# Mutating a helical minibinder against an isoprenyl transferase

The binder covered a mostly helical surface of an isoprenyl transferase from Chloroflexota, where nonpolar side chains and histidines lay alongside several glutamates. The binder, 68 residues long, met this surface with two helices.

Target sequence: MTANPEVSKRSKNGKQSVPNHVAIIMDGNGRWAESRGLDVSEGHHAGFENLKRVVADFAKRGVGYLTLFAFSTENWDRPESEVNGILELAIAVIAHEAQQLHENGVRIKHLGQVDRLSPELRDELEQAVEMTAKNTGLTLGIAFDYGGRAEITYAVRQLIADGVPIDEIDESKFAEYLYTTDMPDVDLLIRTGGDFRISNFLLWQTAYSEFYSSETCWPDFFGEQVDQAFESFNERQRRFGKRI

Starting binder sequence: SIEEMKRILDEMFEILWELFFIKEDLRRRQREKGEDMEEELKEVMEAFRSLLKIHLPLQREYRREKAQ

The predicted pose of the binder on its target:
């Protein structure tokens, strides 16, 4: 590889490569269902089926890291009964899918707080992470009870608790205290469903990301839709590489 | 057999999704129409939890068999 040394911040052959770390805000399940005259819950199920499809596809394409925004710290503001139902479904989904992900060589990582999770959910997450910890395929980051601002404040508290001297605190040191310490920064942030907002997702890790906003709702975001997102990413890399 | 165990787990998982769909529909009706769905919601959630209590140990047994 010969990145243009004049500008290149990272070693990268951007012309024909896939992004190494992709992050996705999976939006549009409700609108997908509504447009088809279906109940919203059917949209969420279709979204879950697409999640499985996209994970497999990204692994096949050679993406190194995929991080999905599954449940935000702001989602606790929903009625308690709705939150409890979502958390119980999450237990079922993790328990059911972890073995297949493991057999496919996927390494599962949890990004988020564990304190508010039920003992059952925490246990299933921990088991999935532990079972897959030595896998060398795609790393699947599950942002669950995640908030970017909370992550940053937690990292500050840990730096102070560890007594890190002020003159040793730089961006590299700070990043060691984030949930993503063993993951690269995000190369491509995708939001489906037509909105272009970050919604408190991976605030630090996306500082230099390419952003791709798709009008396509999450259940339909596969195949050619992924091709278009990756083509957009590569086009931006070519333009940046010309300046280098 | 391991294949029978997986088939049963898959069927249970689909039923868990169906119960979740029913719960979401009841919640939506309560929210949008003001219908009193509390008894129905309780029954669906109890069924979901009961099935989950069976599914989780069976899933752990399946994982143990796959590890051998």
């Amino acid at each position: 590889m010969t990145a243009n040394p004049e500008v290149s911040k990272r070693s990268k052959n951007g012309k024909q490569s896939v992004p190494n770390h992709v992050a996705i805000i999976m939006d549009g399940n409700g609108r997908w269902a509504e447009s088809r005259g279906l109940d919203v819950s059917e949209g969420h199920h279709a979204g879950f089926e697409n999640l499985k499809r996209v994970v497999a596809d990204f692994a096949k394409r050679g993406v190194g890291y995929l991080t999905l925004f599954a449940f935000s710290t702001e989602n606790w503001d929903r009625p308690e009964s709705e939150v409890n139902g979502i958390l119980e479904l999450a237990i079922a989904v993790i328990a059911h899918e972890a073995q297949q992900l493991h057999e496919n060589g996927v390494r599962i990582k949890h990004l988020g707080q564990v304190d508010r999770l039920s003992p059952e959910l925490r246990d299933e997450l921990e088991q999935a992470v532990e079972m897959t910890a030595k896998n060398t395929g795609l790393t699947l980051g599950i942002a669950f009870d995640y908030g970017g601002r909370a992550e940053i404040t937690y990292a500050v508290r840990q730096l102070i608790a560890d007594g890190v001297p002020i003159d040793e605190i730089d961006e590299s040191k700070f990043a060691e205290y984030l949930y993503t310490t063993d993951m690269p920064d995000v190369d491509l942030l995708i939001r489906t469903g037509g909105d272009f907002r970050i919604s408190n997702f991976l605030l630090w890790q996306t500082a230099y990301s390419e952003f791709y906003s798709s009008e396509t709702c999450w259940p339909d975001f596969f195949g050619e839709q992924v091709d278009q997102a990756f083509e957009s990413f590569n086009e931006r890399q070519r333009r940046f590489g010309k300046r280098i | 057999s391991i294949e029978e165990m997986k088939r049963i787990l898959d069927e249970m998982f689909e039923i868990l999704w169906e119960l979740f769909f029913i719960k979401e529909d009841l919640r939506r009706r309560q929210r949008e129409k003001g219908e009193d769905m509390e008894e129905e919601l309780k029954e669906v959630m109890e069924a979901f939890r009961s099935l989950l209590k069976i599914h989780l140990p069976l899933q752990r047994e399946y994982r143990r068999e796959k590890a051998q």

Nothing was measured at the bench, so all structures and changes in binding are computed predictions. Each variant was made from the working design, the best binder up to that point, and compared with it.

## 1. Arginine 28 to glutamine

Arg28, on the binder's first helix, formed a salt bridge with target Asp39. With glutamine there, the variant was predicted to bind about as well, and the working design stayed unchanged. Gln28 only grazed target Val40, which suggested that the bridge had contributed little.

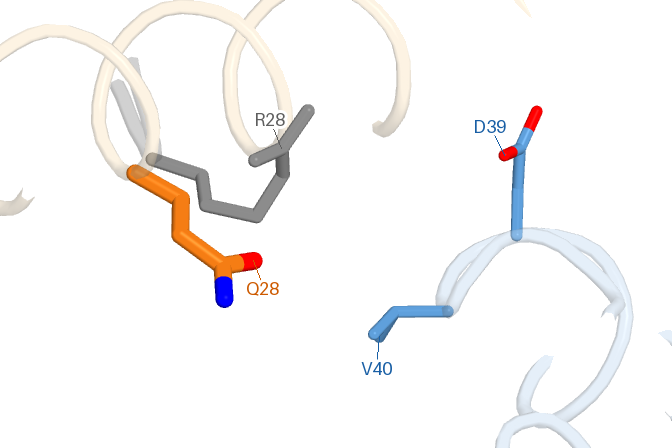
Arginine 28 to glutamine, with the old side chain in gray, the new one in orange, and target Asp39 and Val40 in blue. Here and below, any dashes link polar atoms that lie close in one sampled model; the description keeps to bonds found in a majority of the models.

## 2. Phenylalanine 20 to leucine and phenylalanine 48 to methionine

Binder Phe20, on the first helix, rested against target Leu89, and binder Phe48, on the second, against target Glu88. The double mutant was predicted to bind far worse. Leu20 contacted target Ser41 instead, while Met48 hardly reached Glu88. Losing the broad aromatic faces probably loosened the packing, though each mutation's share was unclear.

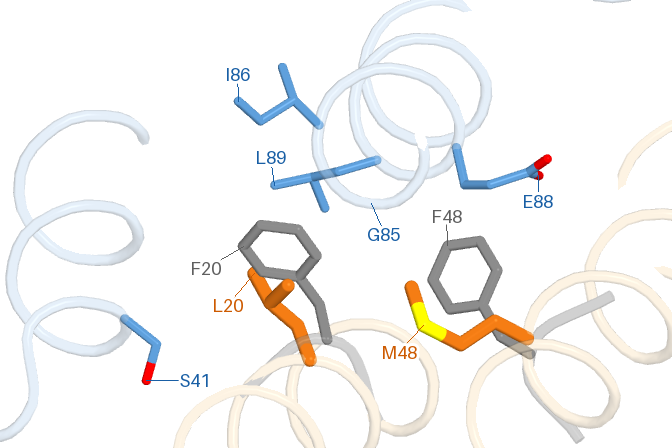
Phenylalanine 20 to leucine and phenylalanine 48 to methionine, with target Ser41, Glu88 and Leu89.

## 3. Tryptophan 17 to valine and leucine 56 to valine

Trp17 on the binder's first helix lay against target His44, His45, Phe48 and Leu89; Leu56 on its second touched target Ile91 and Glu124. The predicted binding was worse with the valines. Val56 still met Glu124, but Val17 merely brushed His45. Valine was probably too small to replace the indole ring, although neither mutation was tried alone.

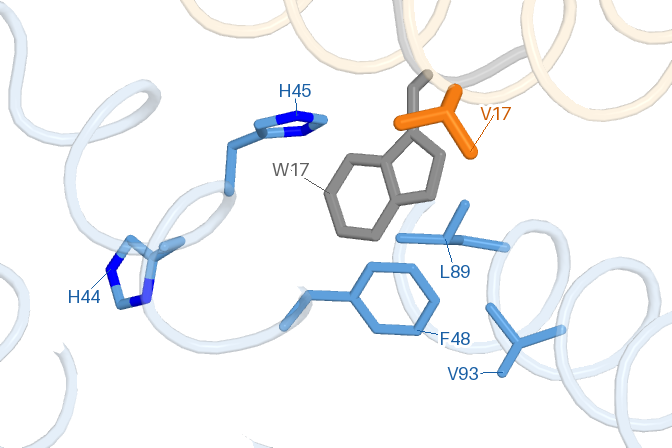
Tryptophan 17 to valine, with target His44, His45, Phe48 and Leu89.

## 4. Arginine 49 to tyrosine

From the second helix, binder Arg49 made a salt bridge to target Glu88. The tyrosine variant was predicted to bind worse. Tyr49 leaned on Glu88 but could not pair with its charge, so a positive side chain seemed to matter here.

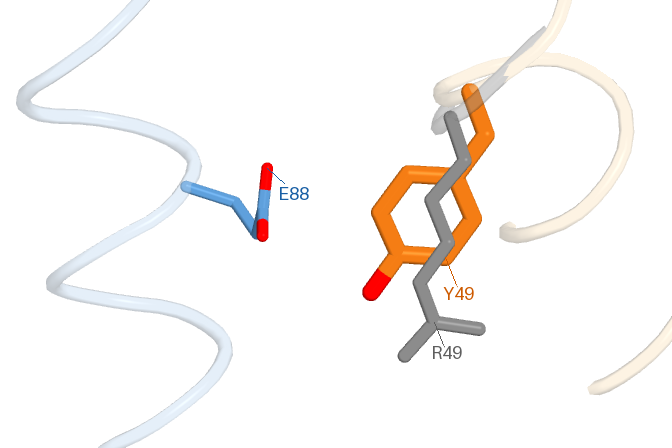
Arginine 49 to tyrosine, with target Glu88.

## 5. Arginine 28 to asparagine

Binder Arg28, the partner of target Asp39, was replaced with a short neutral amide. Predicted binding was essentially unchanged. Asn28 had no lasting contact with the target, further evidence that this salt bridge was dispensable.

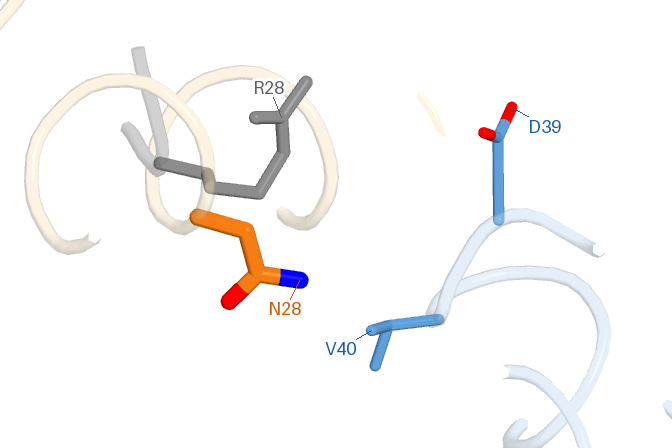
Arginine 28 to asparagine, with target Asp39 and Val40.

## 6. Phenylalanine 48 to methionine

Binder Phe48, which lay against target Glu88, was now mutated alone. This variant was predicted to bind worse. Met48 only skimmed target Gly85, Glu88 and Leu89, apparently a poor substitute for a rigid ring. The larger loss in variant 2 implied that Leu20 had added a cost there.

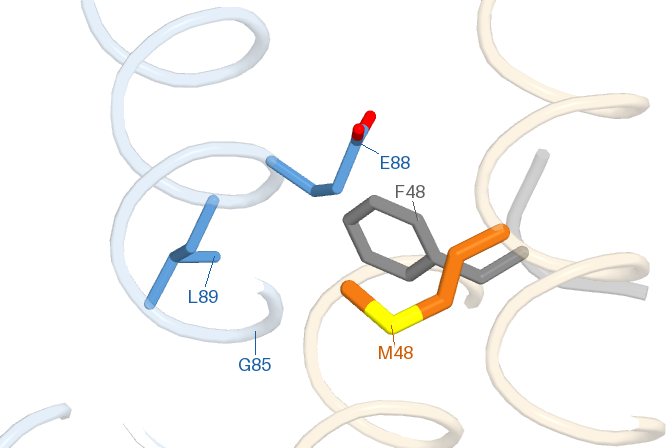
Phenylalanine 48 to methionine, with target Gly85, Glu88 and Leu89.

## 7. Methionine 45 to arginine

Met45, on the binder's second helix, made only glancing contact with target Gly85 and Glu88. The arginine variant was predicted to bind better and became the working design. Arg45 held no steady target contact; elsewhere, binder Phe20 gained packing against target Ser41, and binder His55 lost its packing against target His96. These contacts did not clearly explain the gain, though longer-range attraction to nearby glutamates may have helped.

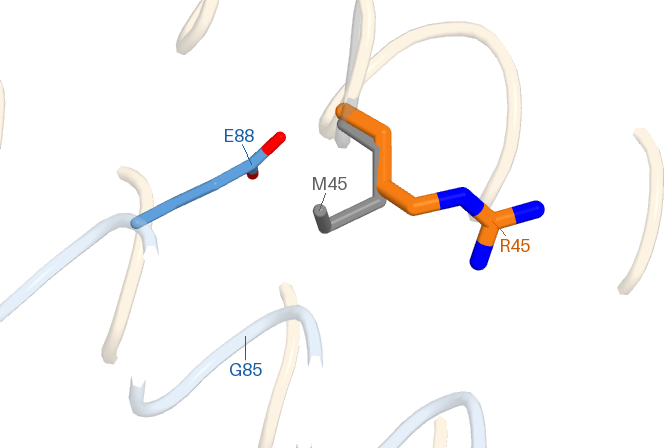
Methionine 45 to arginine, with target Gly85 and Glu88.

## 8. Phenylalanine 13 to aspartate and phenylalanine 21 to leucine

On the first helix, binder Phe13 sat among target Phe48, Ala92, Val93 and His96, while binder Phe21 touched target Ser41 and His45. The variant was predicted to bind far worse. It could not be placed reliably on the target, so its contacts were unknown. A charge in a largely nonpolar patch was a plausible cause, but Leu21 may also have contributed.

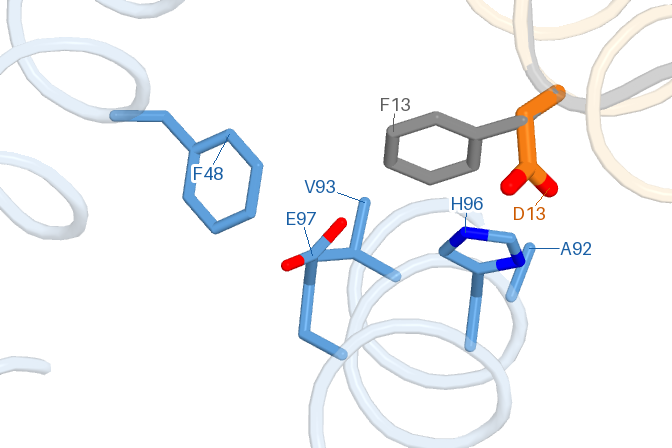
Phenylalanine 13 to aspartate, with target Phe48, Ala92, Val93 and His96.

## 9. Arginine 27 to histidine and arginine 63 to phenylalanine

Binder Arg27, on the first helix, hydrogen-bonded to target Ser81 and touched Glu82. Binder Arg63, on the second, bridged to target Glu124, hydrogen-bonded to Gln127 and the Ala95 backbone, and lay against Gln99 and Met131. With both replaced, the binder was predicted to bind worse. His27 still touched Glu82, and Phe63 contacted target Gln99, His102 and Met131. The added packing apparently did not make up for the arginines' lost polar bonds.

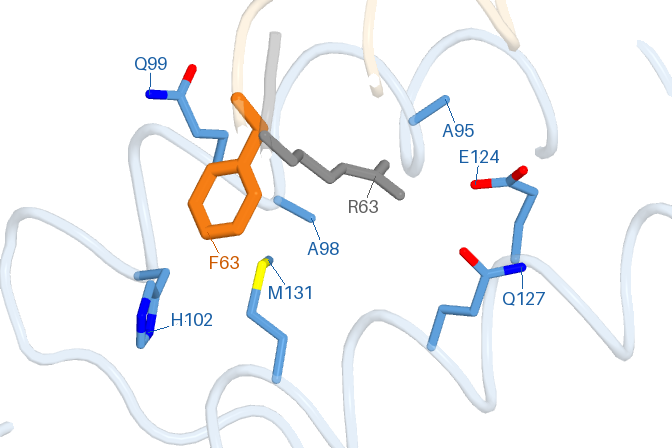
Arginine 63 to phenylalanine, with target Ala95, Gln99, His102, Glu124, Gln127 and Met131.

## 10. Leucine 52 to proline and arginine 63 to alanine

Leu52, within the binder's second helix, rested on target Ile91 and Ala92, and binder Arg63 held its network around target Glu124. Predicted binding was far worse. Pro52 kept no stable contact, and Ala63 scarcely reached target Gln99. Proline may have distorted the helix, an effect that could not be separated from losing the arginine.

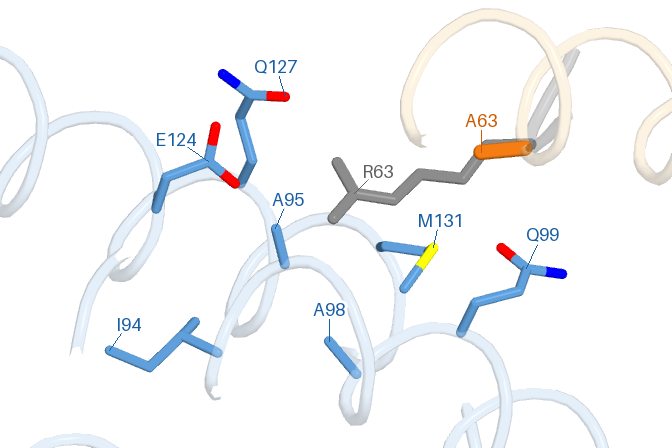
Arginine 63 to alanine, with target Ala95, Gln99, Glu124 and Gln127.

## 11. Arginine 27 to isoleucine and glutamine 59 to glutamate

Binder Arg27 contacted target Ser81 and Glu82. Gln59, on the binder's second helix, touched target Ala95 and hydrogen-bonded to its backbone. This variant was predicted to bind better, and both mutations joined Arg45 in the working design.

Ile27 lay against Glu82, while Glu59 stayed on Ala95 and both packed against and hydrogen-bonded to target His96. Contacts also shifted along the first helix: binder Glu14 gained a hydrogen bond to target His45, and binder Phe20 exchanged target Ser41 for Gly85 and Ile86. A carboxylate is a good hydrogen-bond acceptor for histidine and may have helped, but neither mutation was isolated.

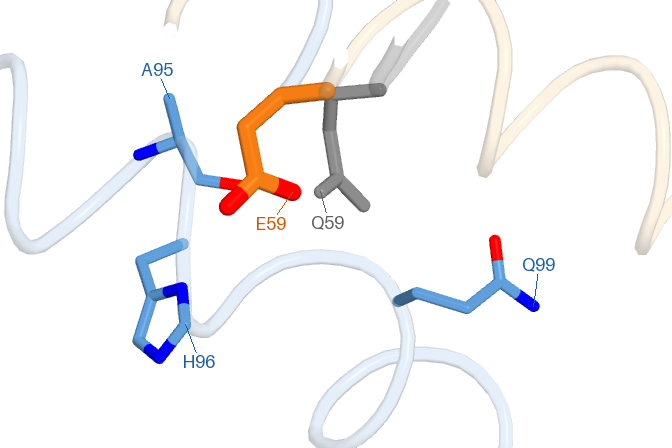
Glutamine 59 to glutamate, with target Ala95, His96 and Gln99.

## 12. Phenylalanine 21 to histidine and isoleucine 27 to threonine

Binder Phe21 now rested on target Ser41 and His44, and binder Ile27 on target Glu82. The more polar pair was predicted to bind worse. Both new residues kept the same partners, so the contacts did not explain the loss; reduced nonpolar surface was one possibility.

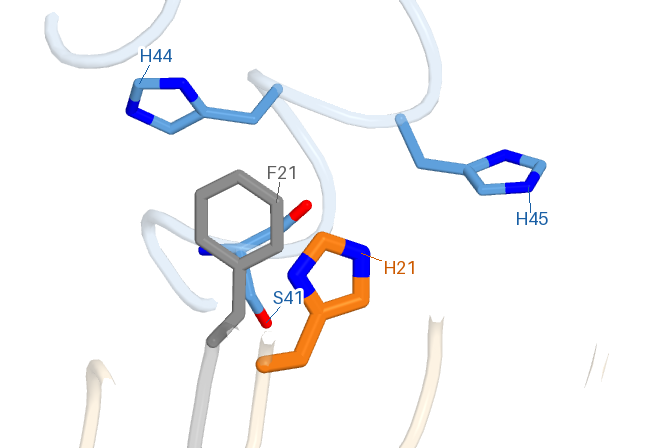
Phenylalanine 21 to histidine, with target Ser41, His44 and His45.

## 13. Phenylalanine 21 to tyrosine and glutamate 24 to methionine

Binder Phe21 touched target Ser41 and His44, and a helical turn away, binder Glu24 formed a salt bridge with target Arg78. The mutations gave a variant predicted to bind worse. Tyr21 preserved the ring's contacts, whereas Met24 only brushed target Glu74 and Arg78. The lost bridge seemed the likelier cause.

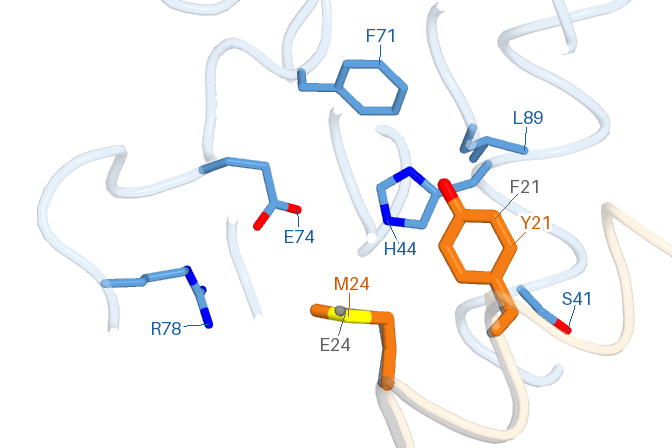
Phenylalanine 21 to tyrosine and glutamate 24 to methionine, with target Ser41, His44, Glu74 and Arg78.

## 14. Phenylalanine 21 to tyrosine and histidine 55 to leucine

Binder Phe21, against target Ser41 and His44, was mutated along with second-helix His55, which lightly touched target His96. The variant was predicted to bind about the same and was not kept. Tyr21 again held its partners, and Leu55 made no persistent contact. Unless the mutations offset each other, both were tolerated, which pointed to Met24 as the problem in variant 13.

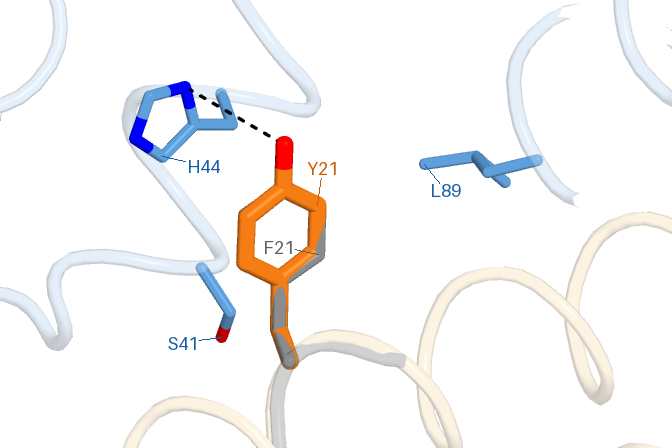
Phenylalanine 21 to tyrosine, with target Ser41, His44 and Leu89.

## 15. Phenylalanine 20 to tyrosine

Binder Phe20 nestled against target Gly85, Ile86 and Leu89. With a hydroxyl added to the ring, the binder was predicted to bind worse. Tyr20 touched the same residues, so the cost may have come from placing a polar group against a nonpolar patch.

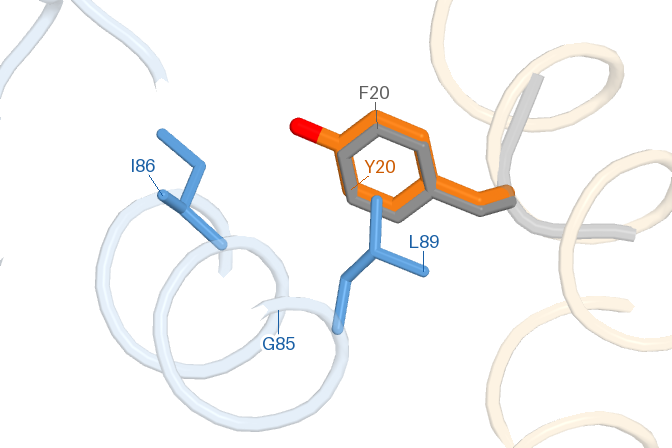
Phenylalanine 20 to tyrosine, with target Gly85, Ile86 and Leu89.

## The final design

Variant 11 was the best overall, carrying arginine 27 to isoleucine, methionine 45 to arginine and glutamine 59 to glutamate. It was predicted to bind far better than the starting design, and its interface was modelled with confidence.

Final binder sequence: SIEEMKRILDEMFEILWELFFIKEDLIRRQREKGEDMEEELKEVREAFRSLLKIHLPLEREYRREKAQ

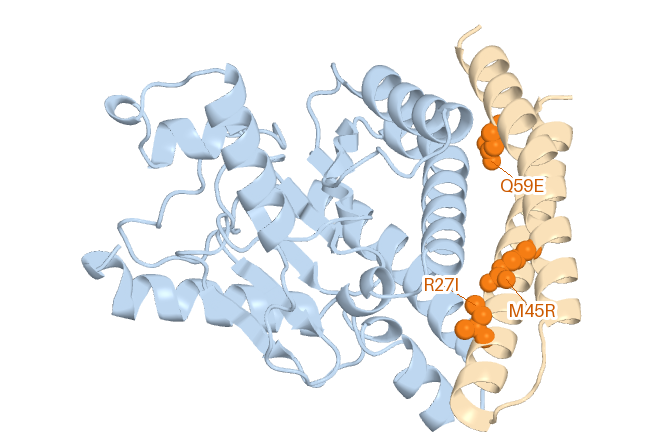
The final complex, with the target in pale blue, the binder in pale orange, and binder Ile27, Arg45 and Glu59 as orange spheres.

## What this target wants from a binder

The predictions favored an aromatic core. The clearest cases were binder Phe20, against target Gly85, Ile86 and Leu89, and binder Phe48, against target Glu88. Paired mutations also supported keeping binder Phe13 and Trp17 around target Phe48, and binder Leu52 on target Ala92. Binder position 21 appeared to accept phenylalanine or tyrosine.

Around that core, the predictions favored complementary charges: binder Arg49 with target Glu88 and, less directly shown, binder Arg63 with target Glu124 and binder Glu24 with target Arg78. Arginine was preferred to methionine at binder position 45. Binder Ile27 and Glu59 were favored as a pair, with the glutamate facing target His96, while binder position 28 and probably 55 tolerated change.

The predictions disfavored tyrosine at binder positions 20 and 49 and methionine at 48. On the weaker evidence of double mutants, they also argued against aspartate at 13, a small side chain at 17, leucine at 20 and proline within the second helix.